# Substitutions in a minibinder against an archaeal PIN domain protein

The target is a putative nucleic acid-binding protein from Archaeoglobaceae that contains a PIN domain.

Target sequence: MSRVLIDSSLLIEYFKGNPKAVEIFENLKTSPVALLINPIVFSEVSYLFLRYSTKKSRFDFTPEVVKSSKIETLFVLLNSFGILDLTKEIVILAENIMVKYGLLPNDALILATCKFYGIKYLISLDGDFKEPCVKEGIELIESAEKLKLIE

Starting binder sequence: NEEDRARAEVRRRYRIILQLHEAIREERDPDRIDRLFDQLAEQYRLLFAAANKLPQAELNQTRPLVWRAFRKLLEELARDANQ

The predicted pose of the binder on its target:
Amino acid sequence: MSRVLIDSSLLIEYFKGNPKAVEIFENLKTSPVALLINPIVFSEVSYLFLRYSTKKSRFDFTPEVVKSSKIETLFVLLNSFGILDLTKEIVILAENIMVKYGLLPNDALILATCKFYGIKYLISLDGDFKEPCVKEGIELIESAEKLKLIE
Amino acid sequence: NEEDRARAEVRRRYRIILQLHEAIREERDPDRIDRLFDQLAEQYRLLFAAANKLPQAELNQTRPLVWRAFRKLLEELARDANQ
């Protein structure tokens, strides 16, 4: 069974209603693949959800605002994916990726997760992954049409 | 068998989730809305606990239904707040 890592950009754009992200996400149901995230994706999606909720409430960002943000429902939704661990080996891989490609740390940790676990498919709408994925032998899935490339 | 019980549990929890979504849309008391969202999170947790006992293809079919329902609920609440 193929394993696919999902980048934060897909989930964030999905919640924004971006038609491209919605199309990719909705078409994932047609394949028996394992859909995975890592702690970086969890962190980025959670933070942006809080940022949007705080703006609407007009409250300062406080523990009480976090508790009342409805974020527990988001956590359950994120836990519907498999969640891969970050390890020391992944950090070392990410350091090398940053030096080699100039990726920002979170993107480097996402790509390093693919390399460490031997995951050949990354779903992302972030163009910064294009060259690194080609060079590292990882198929970047940036459209619903490319989902058919998952073997 | 265990998978049949899990499927029945997923269906049961999904019906409850849809009822909670409707209750949230109709409720105007902020304290009651917060309590309904607490119940909603628990029902999502129970749904995916059951769905994780099913083959991967069934989990993959279930996930977007729940995610879509949640996204639509958030969109409706945002629209109503702007009125």
């Amino acid at each position: 069974m193929s394993r696919v890592l999902i980048d934060s950009s897909l989930l964030i754009e999905y919640f924004k209603g971006n038609p491209k992200a919605v199309e990719i996400f909705e078409n994932l149901k047609t394949s028996p693949v394992a859909l995975l995230i890592n702690p970086i994706v969890f962190s980025e999606v959670s933070y942006l959800f809080l940022r949007y909720s705080t703006k609407k409430s007009r409250f300062d960002f406080t523990p009480e605002v976090v508790k009342s943000s409805k974020i527990e429902t988001l956590f359950v939704l994120l836990n519907s994916f498999g969640i891969l661990d970050l390890t020391k080996e992944i950090v070392i891989l990410a350091e090398n990726i940053m030096v080699k490609y100039g990726l920002l740390p979170n993107d480097a940790l996402i790509l390093a997760t693919c390399k460490f676990y031997g995951i050949k498919y990354l779903i992302s709408l972030d163009g910064d992954f294009k060259e690194p994925c080609v060079k590292e032998g990882i198929e970047l899935i940036e459209s619903a049409e490319k989902l058919k490339l998952i073997e | 068998n265990e998978e049949d019980r899990a499927r029945a549990e997923v269906r049961r929890r999904y019906r409850i989730i849809l009822q909670l979504h409707e209750a949230i849309r109709e409720e105007r008391d902020p304290d009651r809305i917060d309590r309904l969202f607490d119940q909603l999170a628990e029902q999502y947790r129970l749904l995916f606990a059951a769905a994780n006992k099913l083959p991967q293809a069934e989990l993959n079919q279930t996930r977007p239904l729940v995610w879509r329902a949640f996204r639509k609920l958030l969109e409706e609440l945002a629209r109503d707040a702007n009125q």

All structures and outcomes here are computed predictions, and none has been tested experimentally.

## 1. F to V at position 70

Versus the starting design, F to V at position 70 is predicted to bind far worse. The binder's F70 rests against target F15, T73 and L77, whereas the mutant has no reliable placement on the target. Valine is probably too short to reach this largely nonpolar patch. F70 stays.

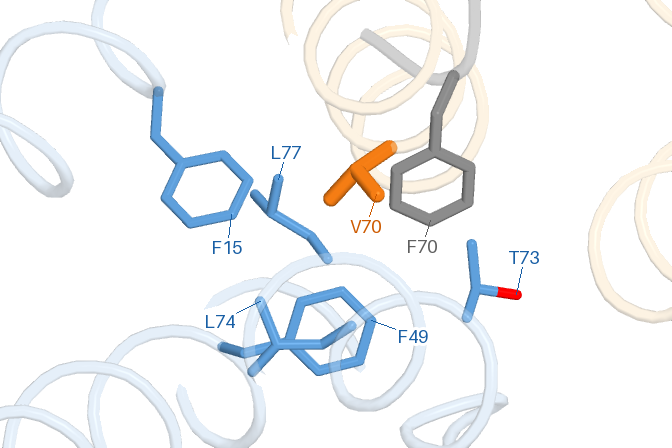
F to V at binder position 70, with the old side chain gray, the new one orange, and target F15, F49, T73, L74 and L77 blue. Throughout, dashed lines are the polar contacts of just the one model drawn; only those that persist from model to model count as bonds in the text.

## 2. W to L at position 67

If W to L at position 67 is introduced, predicted binding is impaired. The binder's W67 lies among target L11, Y14, F15, F25, L77, L78 and F81, and hydrogen bonds to S80 and the L77 backbone. With leucine, the binding mode becomes uncertain, suggesting that this aromatic pocket prefers a ring. The substitution is dropped.

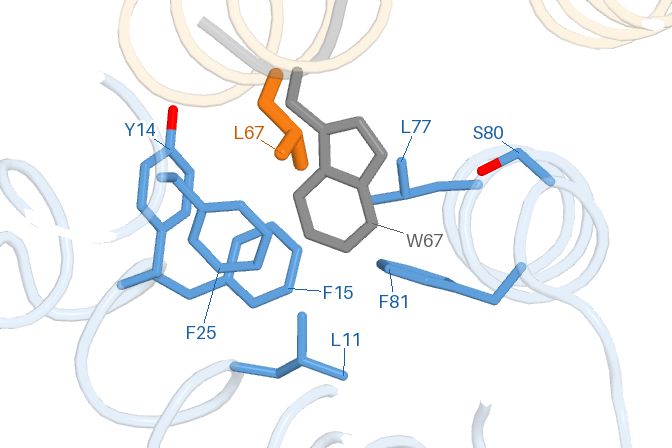
W to L at binder position 67, among target L11, Y14, F15, F25, L77, S80 and F81.

## 3. F to L at position 48 and W to F at position 67

Together, F to L at position 48 and W to F at position 67 are expected to improve binding. Binder L48 reaches target V76 and L77 as well as S80, which F48 already touched. Binder F67 gives up tryptophan's hydrogen bonds and its contacts with target L11 and L78, but keeps a ring against Y14, F15, F25, L77 and F81. Either substitution could account for the gain, and both are carried forward.

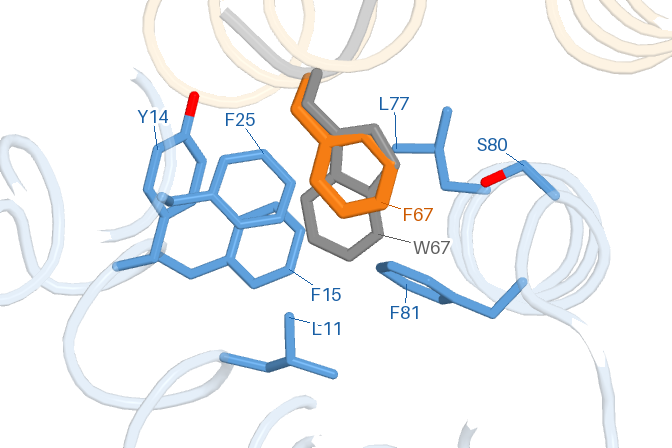
W to F at binder position 67, among target L11, Y14, F15, F25, L77, S80 and F81.

## 4. R to F at position 68

In this model, R to F at position 68 appears to leave the binder far worse at binding the target. Its R68 forms a salt bridge with target E26 and a backbone hydrogen bond to Y14. The mutant cannot be placed with confidence, plausibly because phenylalanine offers the glutamate no complementary charge. R68 is retained.

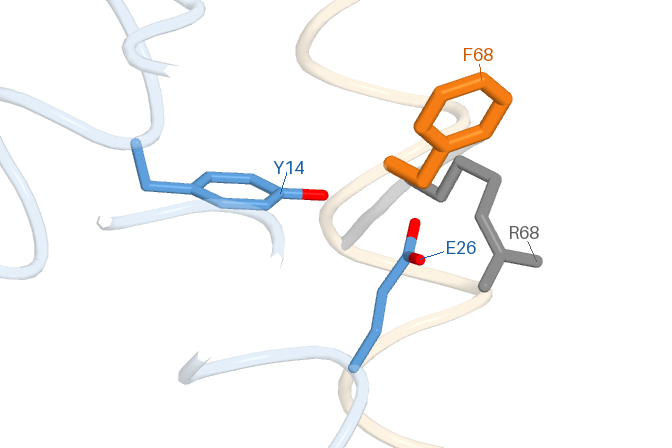
R to F at binder position 68, beside target Y14 and E26.

## 5. Y to R at position 44 and L to F at position 48

Modelling Y to R at position 44 with L to F at position 48 suggests much poorer binding. Binder Y44 and L48 together cover target T73, V76, L77 and S80, and no dependable complex emerges once they are replaced. A charge beside nonpolar side chains may be costly, but its effect cannot be separated from the return of F48. Neither substitution is kept.

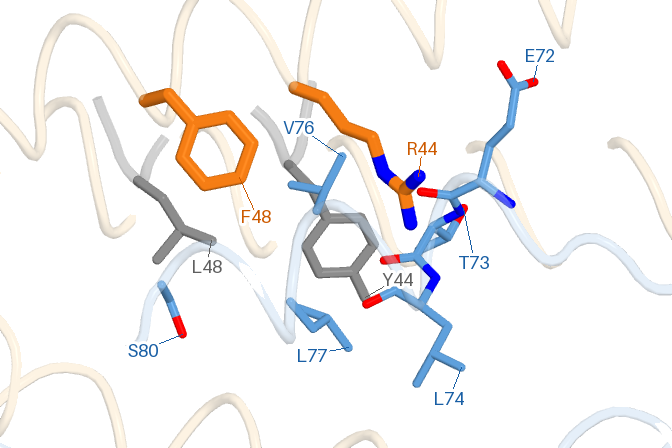
Y to R at binder position 44 and L to F at position 48, overlaid on the earlier design's pose near target T73, V76, L77 and S80.

## 6. R to H at position 68

For R to H at position 68, the computed result is a large loss of binding relative to the best design so far. Histidine is shorter than arginine and mostly neutral, and the mutant again lacks a well-defined bound position. As with phenylalanine, removal of the salt bridge to target E26 is a likely cause. The binder keeps R68.

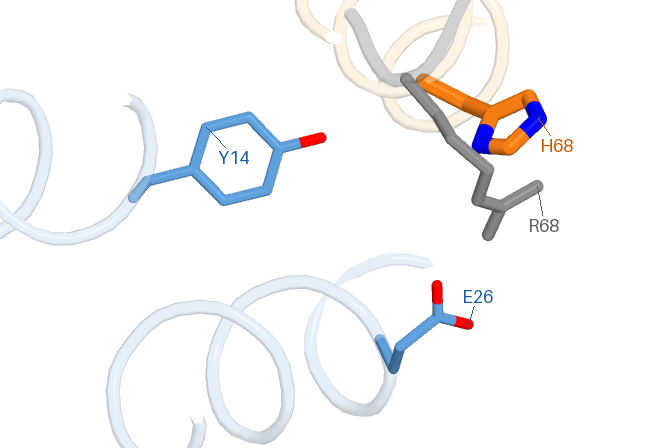
R to H at binder position 68, beside target Y14 and E26.

## 7. F to Y at position 70

Versus the best design so far, F to Y at position 70 is predicted to bind better. In that design, binder F70 touches target F49, T73 and L77. Tyrosine keeps T73 and L77 and exchanges F49 for target F15 and L74. The hydroxyl makes no evident hydrogen bond to the target, so the benefit may come from how the ring is seated. Y70 is carried forward.

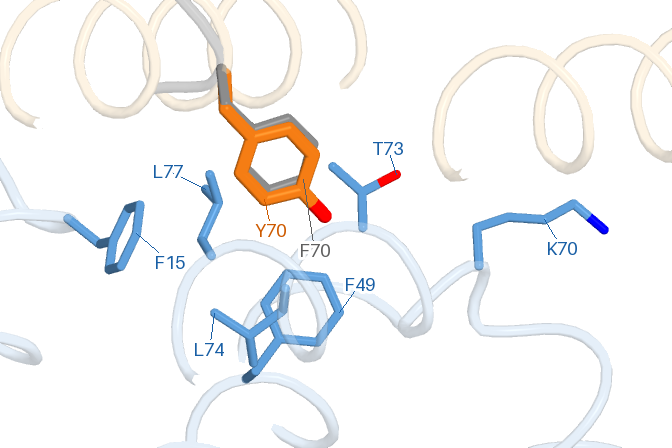
F to Y at binder position 70, with target F15, F49, K70, T73, L74 and L77.

## 8. L to P at position 59 and Y to F at position 70

If L to P at position 59 and Y to F at position 70 are introduced, predicted binding is severely impaired. No convincing complex forms. Binder F70 reverses the preceding gain, in which Y70 reached target F15 and L74. Binder L59 has no consistent target contact, but proline there could add to the loss by distorting helix 3, which carries much of the interface. Both substitutions are discarded.

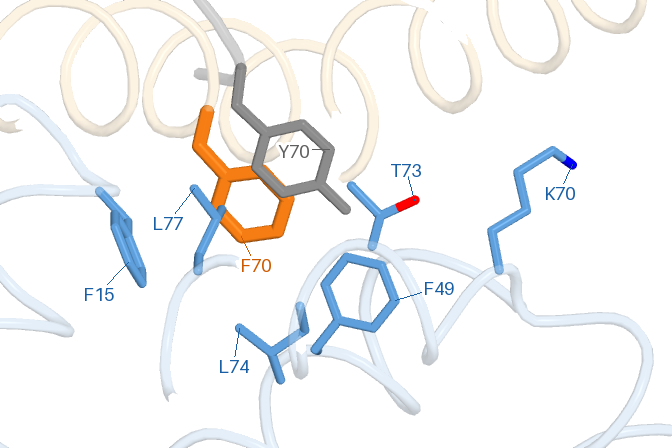
Y to F at binder position 70, with target F15, F49, K70, T73, L74 and L77.

## 9. F to Y at position 37

F to Y at position 37 is expected to weaken binding. The new tyrosine on binder helix 2 keeps the contact with target K70 and adds T73, while binder Y70 gains hydrogen bonds to target T73 and the L74 backbone. These added contacts do not explain the loss. The substitution is not adopted here.

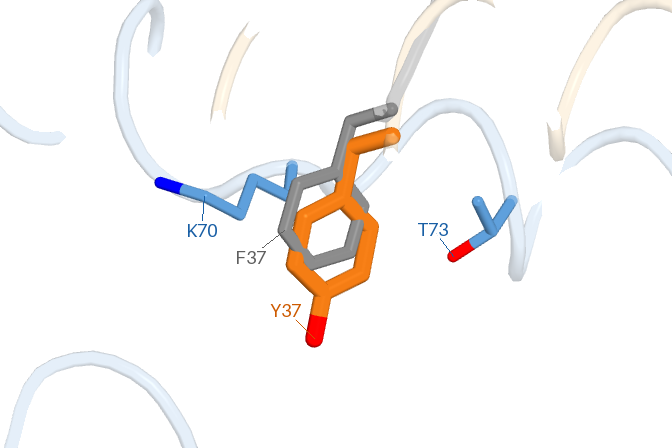
F to Y at binder position 37, beside target K70 and T73.

## 10. N to I at position 60 and Y to M at position 70

In this model, N to I at position 60 with Y to M at position 70 appears to make binding far worse. Binder N60 hydrogen bonds to the backbone of target S31 and V33, which an isoleucine side chain cannot do. Methionine removes the ring lying against target F15, T73, L74 and L77. Either loss could explain why the mutant has no reliable placement, and neither substitution is kept.

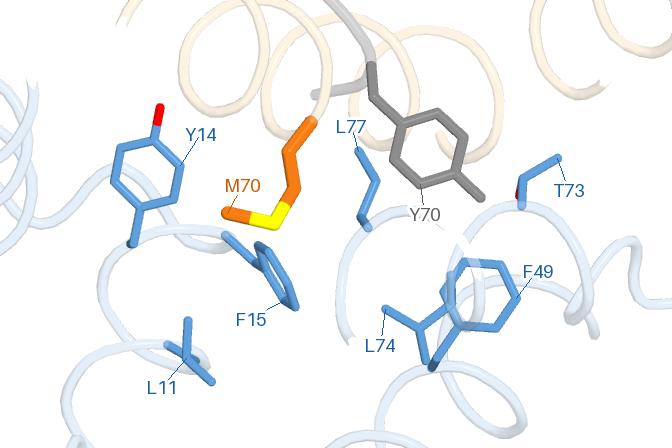
Y to M at binder position 70, with target L11, Y14, F15, F49, T73, L74 and L77.

## 11. L to I at position 74

Modelling L to I at position 74 suggests poorer binding. Both side chains touch target F49. Elsewhere, binder L40 picks up target T73 and binder A41 loses target E72. Isoleucine branches closer to the backbone and may suit helix 3 less well, though the contacts give no clear cause. The binder retains L74.

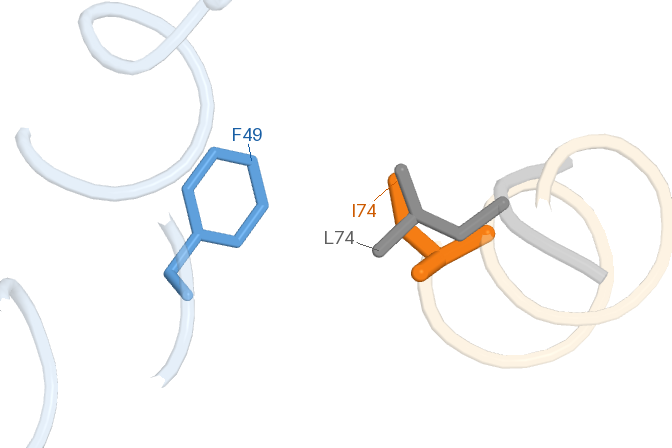
L to I at binder position 74, beside target F49.

## 12. P to V at position 64

For P to V at position 64, the computed result is a large gain in binding over the best design so far. Binder P64 touches only target E26, whereas V64 nestles against F25, E26, L28 and K29. Valine probably fills this site better, and it restores a backbone NH that may steady helix 3.

Binder D38 also gains a salt bridge with target K67, and binder N60 reaches target L35. Binder Y44 and L48 lose target V76, and binder R63 loses target F25. V64 is carried forward.

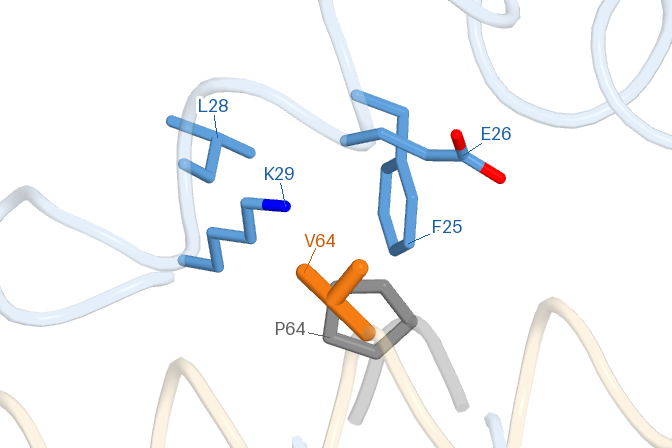
P to V at binder position 64, with target F25, E26, L28 and K29.

## 13. Y to L at position 44

Versus the best design so far, Y to L at position 44 is predicted to bind about equally well. Binder Y44 sits against target T73 and L77, while leucine only grazes these and V76. Binder L40 gains target T73, but binder A41 and Y70 lose target E72 and L74, respectively. The ring at position 44 seems dispensable, but without a gain, Y44 stays.

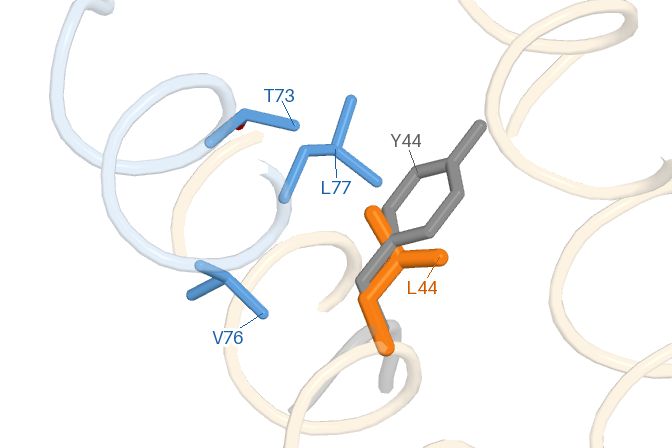
Y to L at binder position 44, beside target T73, V76 and L77.

## 14. Q to M at position 56

If Q to M at position 56 is introduced, predicted binding is essentially unchanged. Methionine keeps glutamine's contacts with target M1, P32 and V33 and adds A34, but loses the hydrogen bond to the V33 backbone. The extra packing may offset the lost polar contact. The binder keeps Q56.

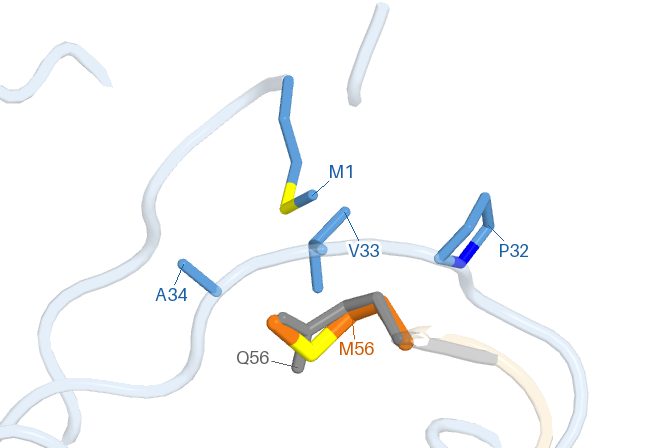
Q to M at binder position 56, with target M1, P32, V33 and A34.

## 15. V to I at position 64 and F to L at position 67

Together, V to I at position 64 and F to L at position 67 are expected to weaken binding. Binder I64 keeps target F25, L28 and K29 but loses E26. Binder L67 still touches target Y14, F15 and F25, but loses L77, F81 and the backbone hydrogen bond to Y14. Binder R71 also loses its salt bridge with target E26, although binder Y44 regains target V76. An underfilled pocket would agree with mutant 2, but I64 may contribute. Both substitutions are dropped.

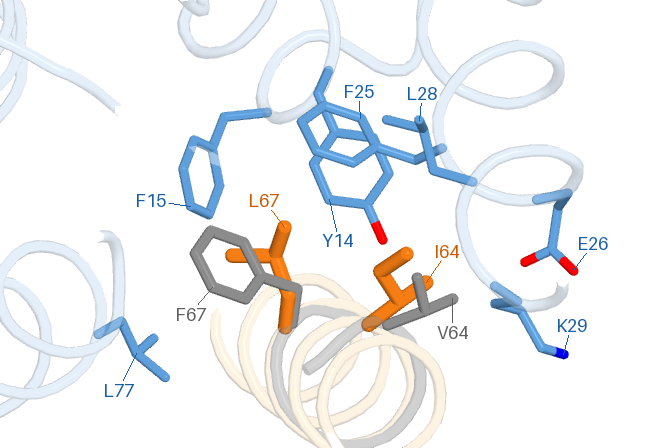
V to I at binder position 64 and F to L at position 67, with target Y14, F15, F25, E26, L28, K29 and L77.

## 16. R to W at position 63 and F to K at position 67

In this model, R to W at position 63 with F to K at position 67 appears to leave binding far worse. Binder R63 touches target L35 and F81 and hydrogen bonds to the S80 backbone, whereas tryptophan lies against V76, L77 and S80. The new lysine loses target Y14 and F15 and, despite a hydrogen bond to S80, places a charge beside F25, L77 and F81. Helix 2 contacts also rearrange, breaking the salt bridge from binder D38 to target K67. Burying a charge is a plausible cause, but is not tested alone. Neither substitution is kept.

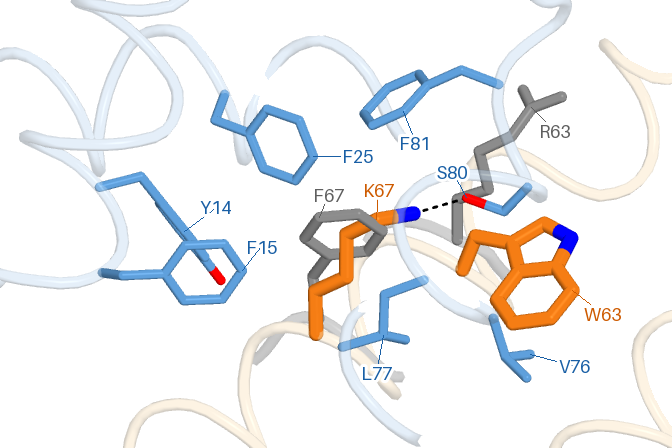
R to W at binder position 63 and F to K at position 67, with target Y14, F15, F25, V76, L77, S80 and F81.

## 17. F to Y at position 37 and R to I at position 63

Modelling F to Y at position 37 with R to I at position 63 suggests better binding. Binder Y37 touches target K70, as F37 did. Binder I63 rests on target S80, giving up arginine's hydrogen bond and its contacts with L35 and F81. Binder R71 gains a hydrogen bond to target Y14, and binder A57 loses target P32. Since Y37 alone is unfavorable in mutant 9, I63 may be responsible, perhaps by removing a charge from a nonpolar surface. That comparison predates V64, however, so the credit is uncertain. Both substitutions are kept.

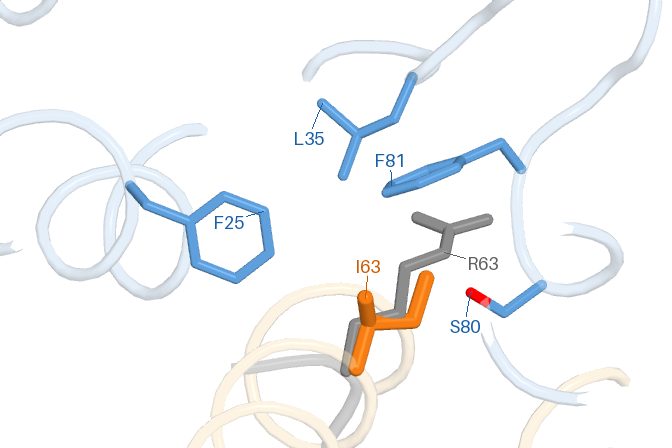
R to I at binder position 63, with target F25, L35, S80 and F81.

## What the predictions favor for this target

Mutant 17 is the best design overall, carrying Y37, L48, I63, V64, F67 and Y70. It is predicted to bind far better than the starting design, and its interface is modelled with confidence.

Final binder sequence: NEEDRARAEVRRRYRIILQLHEAIREERDPDRIDRLYDQLAEQYRLLLAAANKLPQAELNQTIVLVFRAYRKLLEELARDANQ

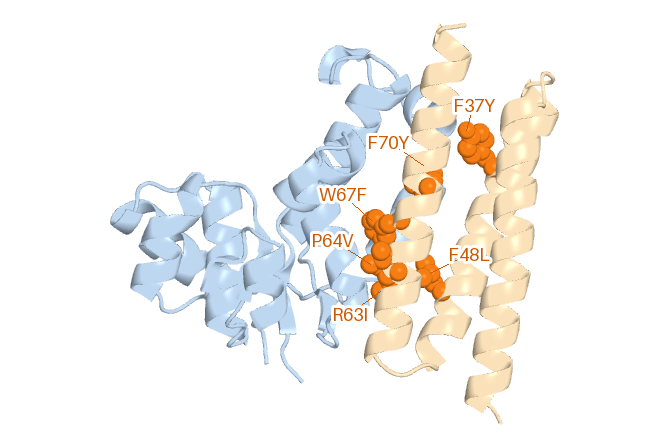
The final complex, with the target pale blue, the binder pale orange, and side chains that differ from the start as orange spheres.

The predictions favor a nonpolar core on binder helix 3. Position 67 suits an aromatic ring, here phenylalanine, among target Y14, F15, F25, L77 and F81. Position 70 does best with tyrosine against target F15, T73 and L77. Valine in place of proline at position 64, against target F25, E26, L28 and K29, gives the largest gain from a single substitution.

Polar contacts border this core. Arginine is strongly favored at binder position 68, where it joins R71 in pairing with target E26, and binder N60 hydrogen bonds to the target backbone. On helix 2, binder Y44 and L48 cover target T73, V76, L77 and S80. There is more freedom at binder position 44, which accepts leucine, and 56, which accepts methionine, while I63 is supported only alongside Y37.

The predictions argue against valine at binder position 70, leucine at 67, isoleucine at 74, and phenylalanine or histidine at 68. Proline within helix 3 and positive charges at positions 44 or 67 also look unfavorable, although the mutants that introduce them each carry a second substitution.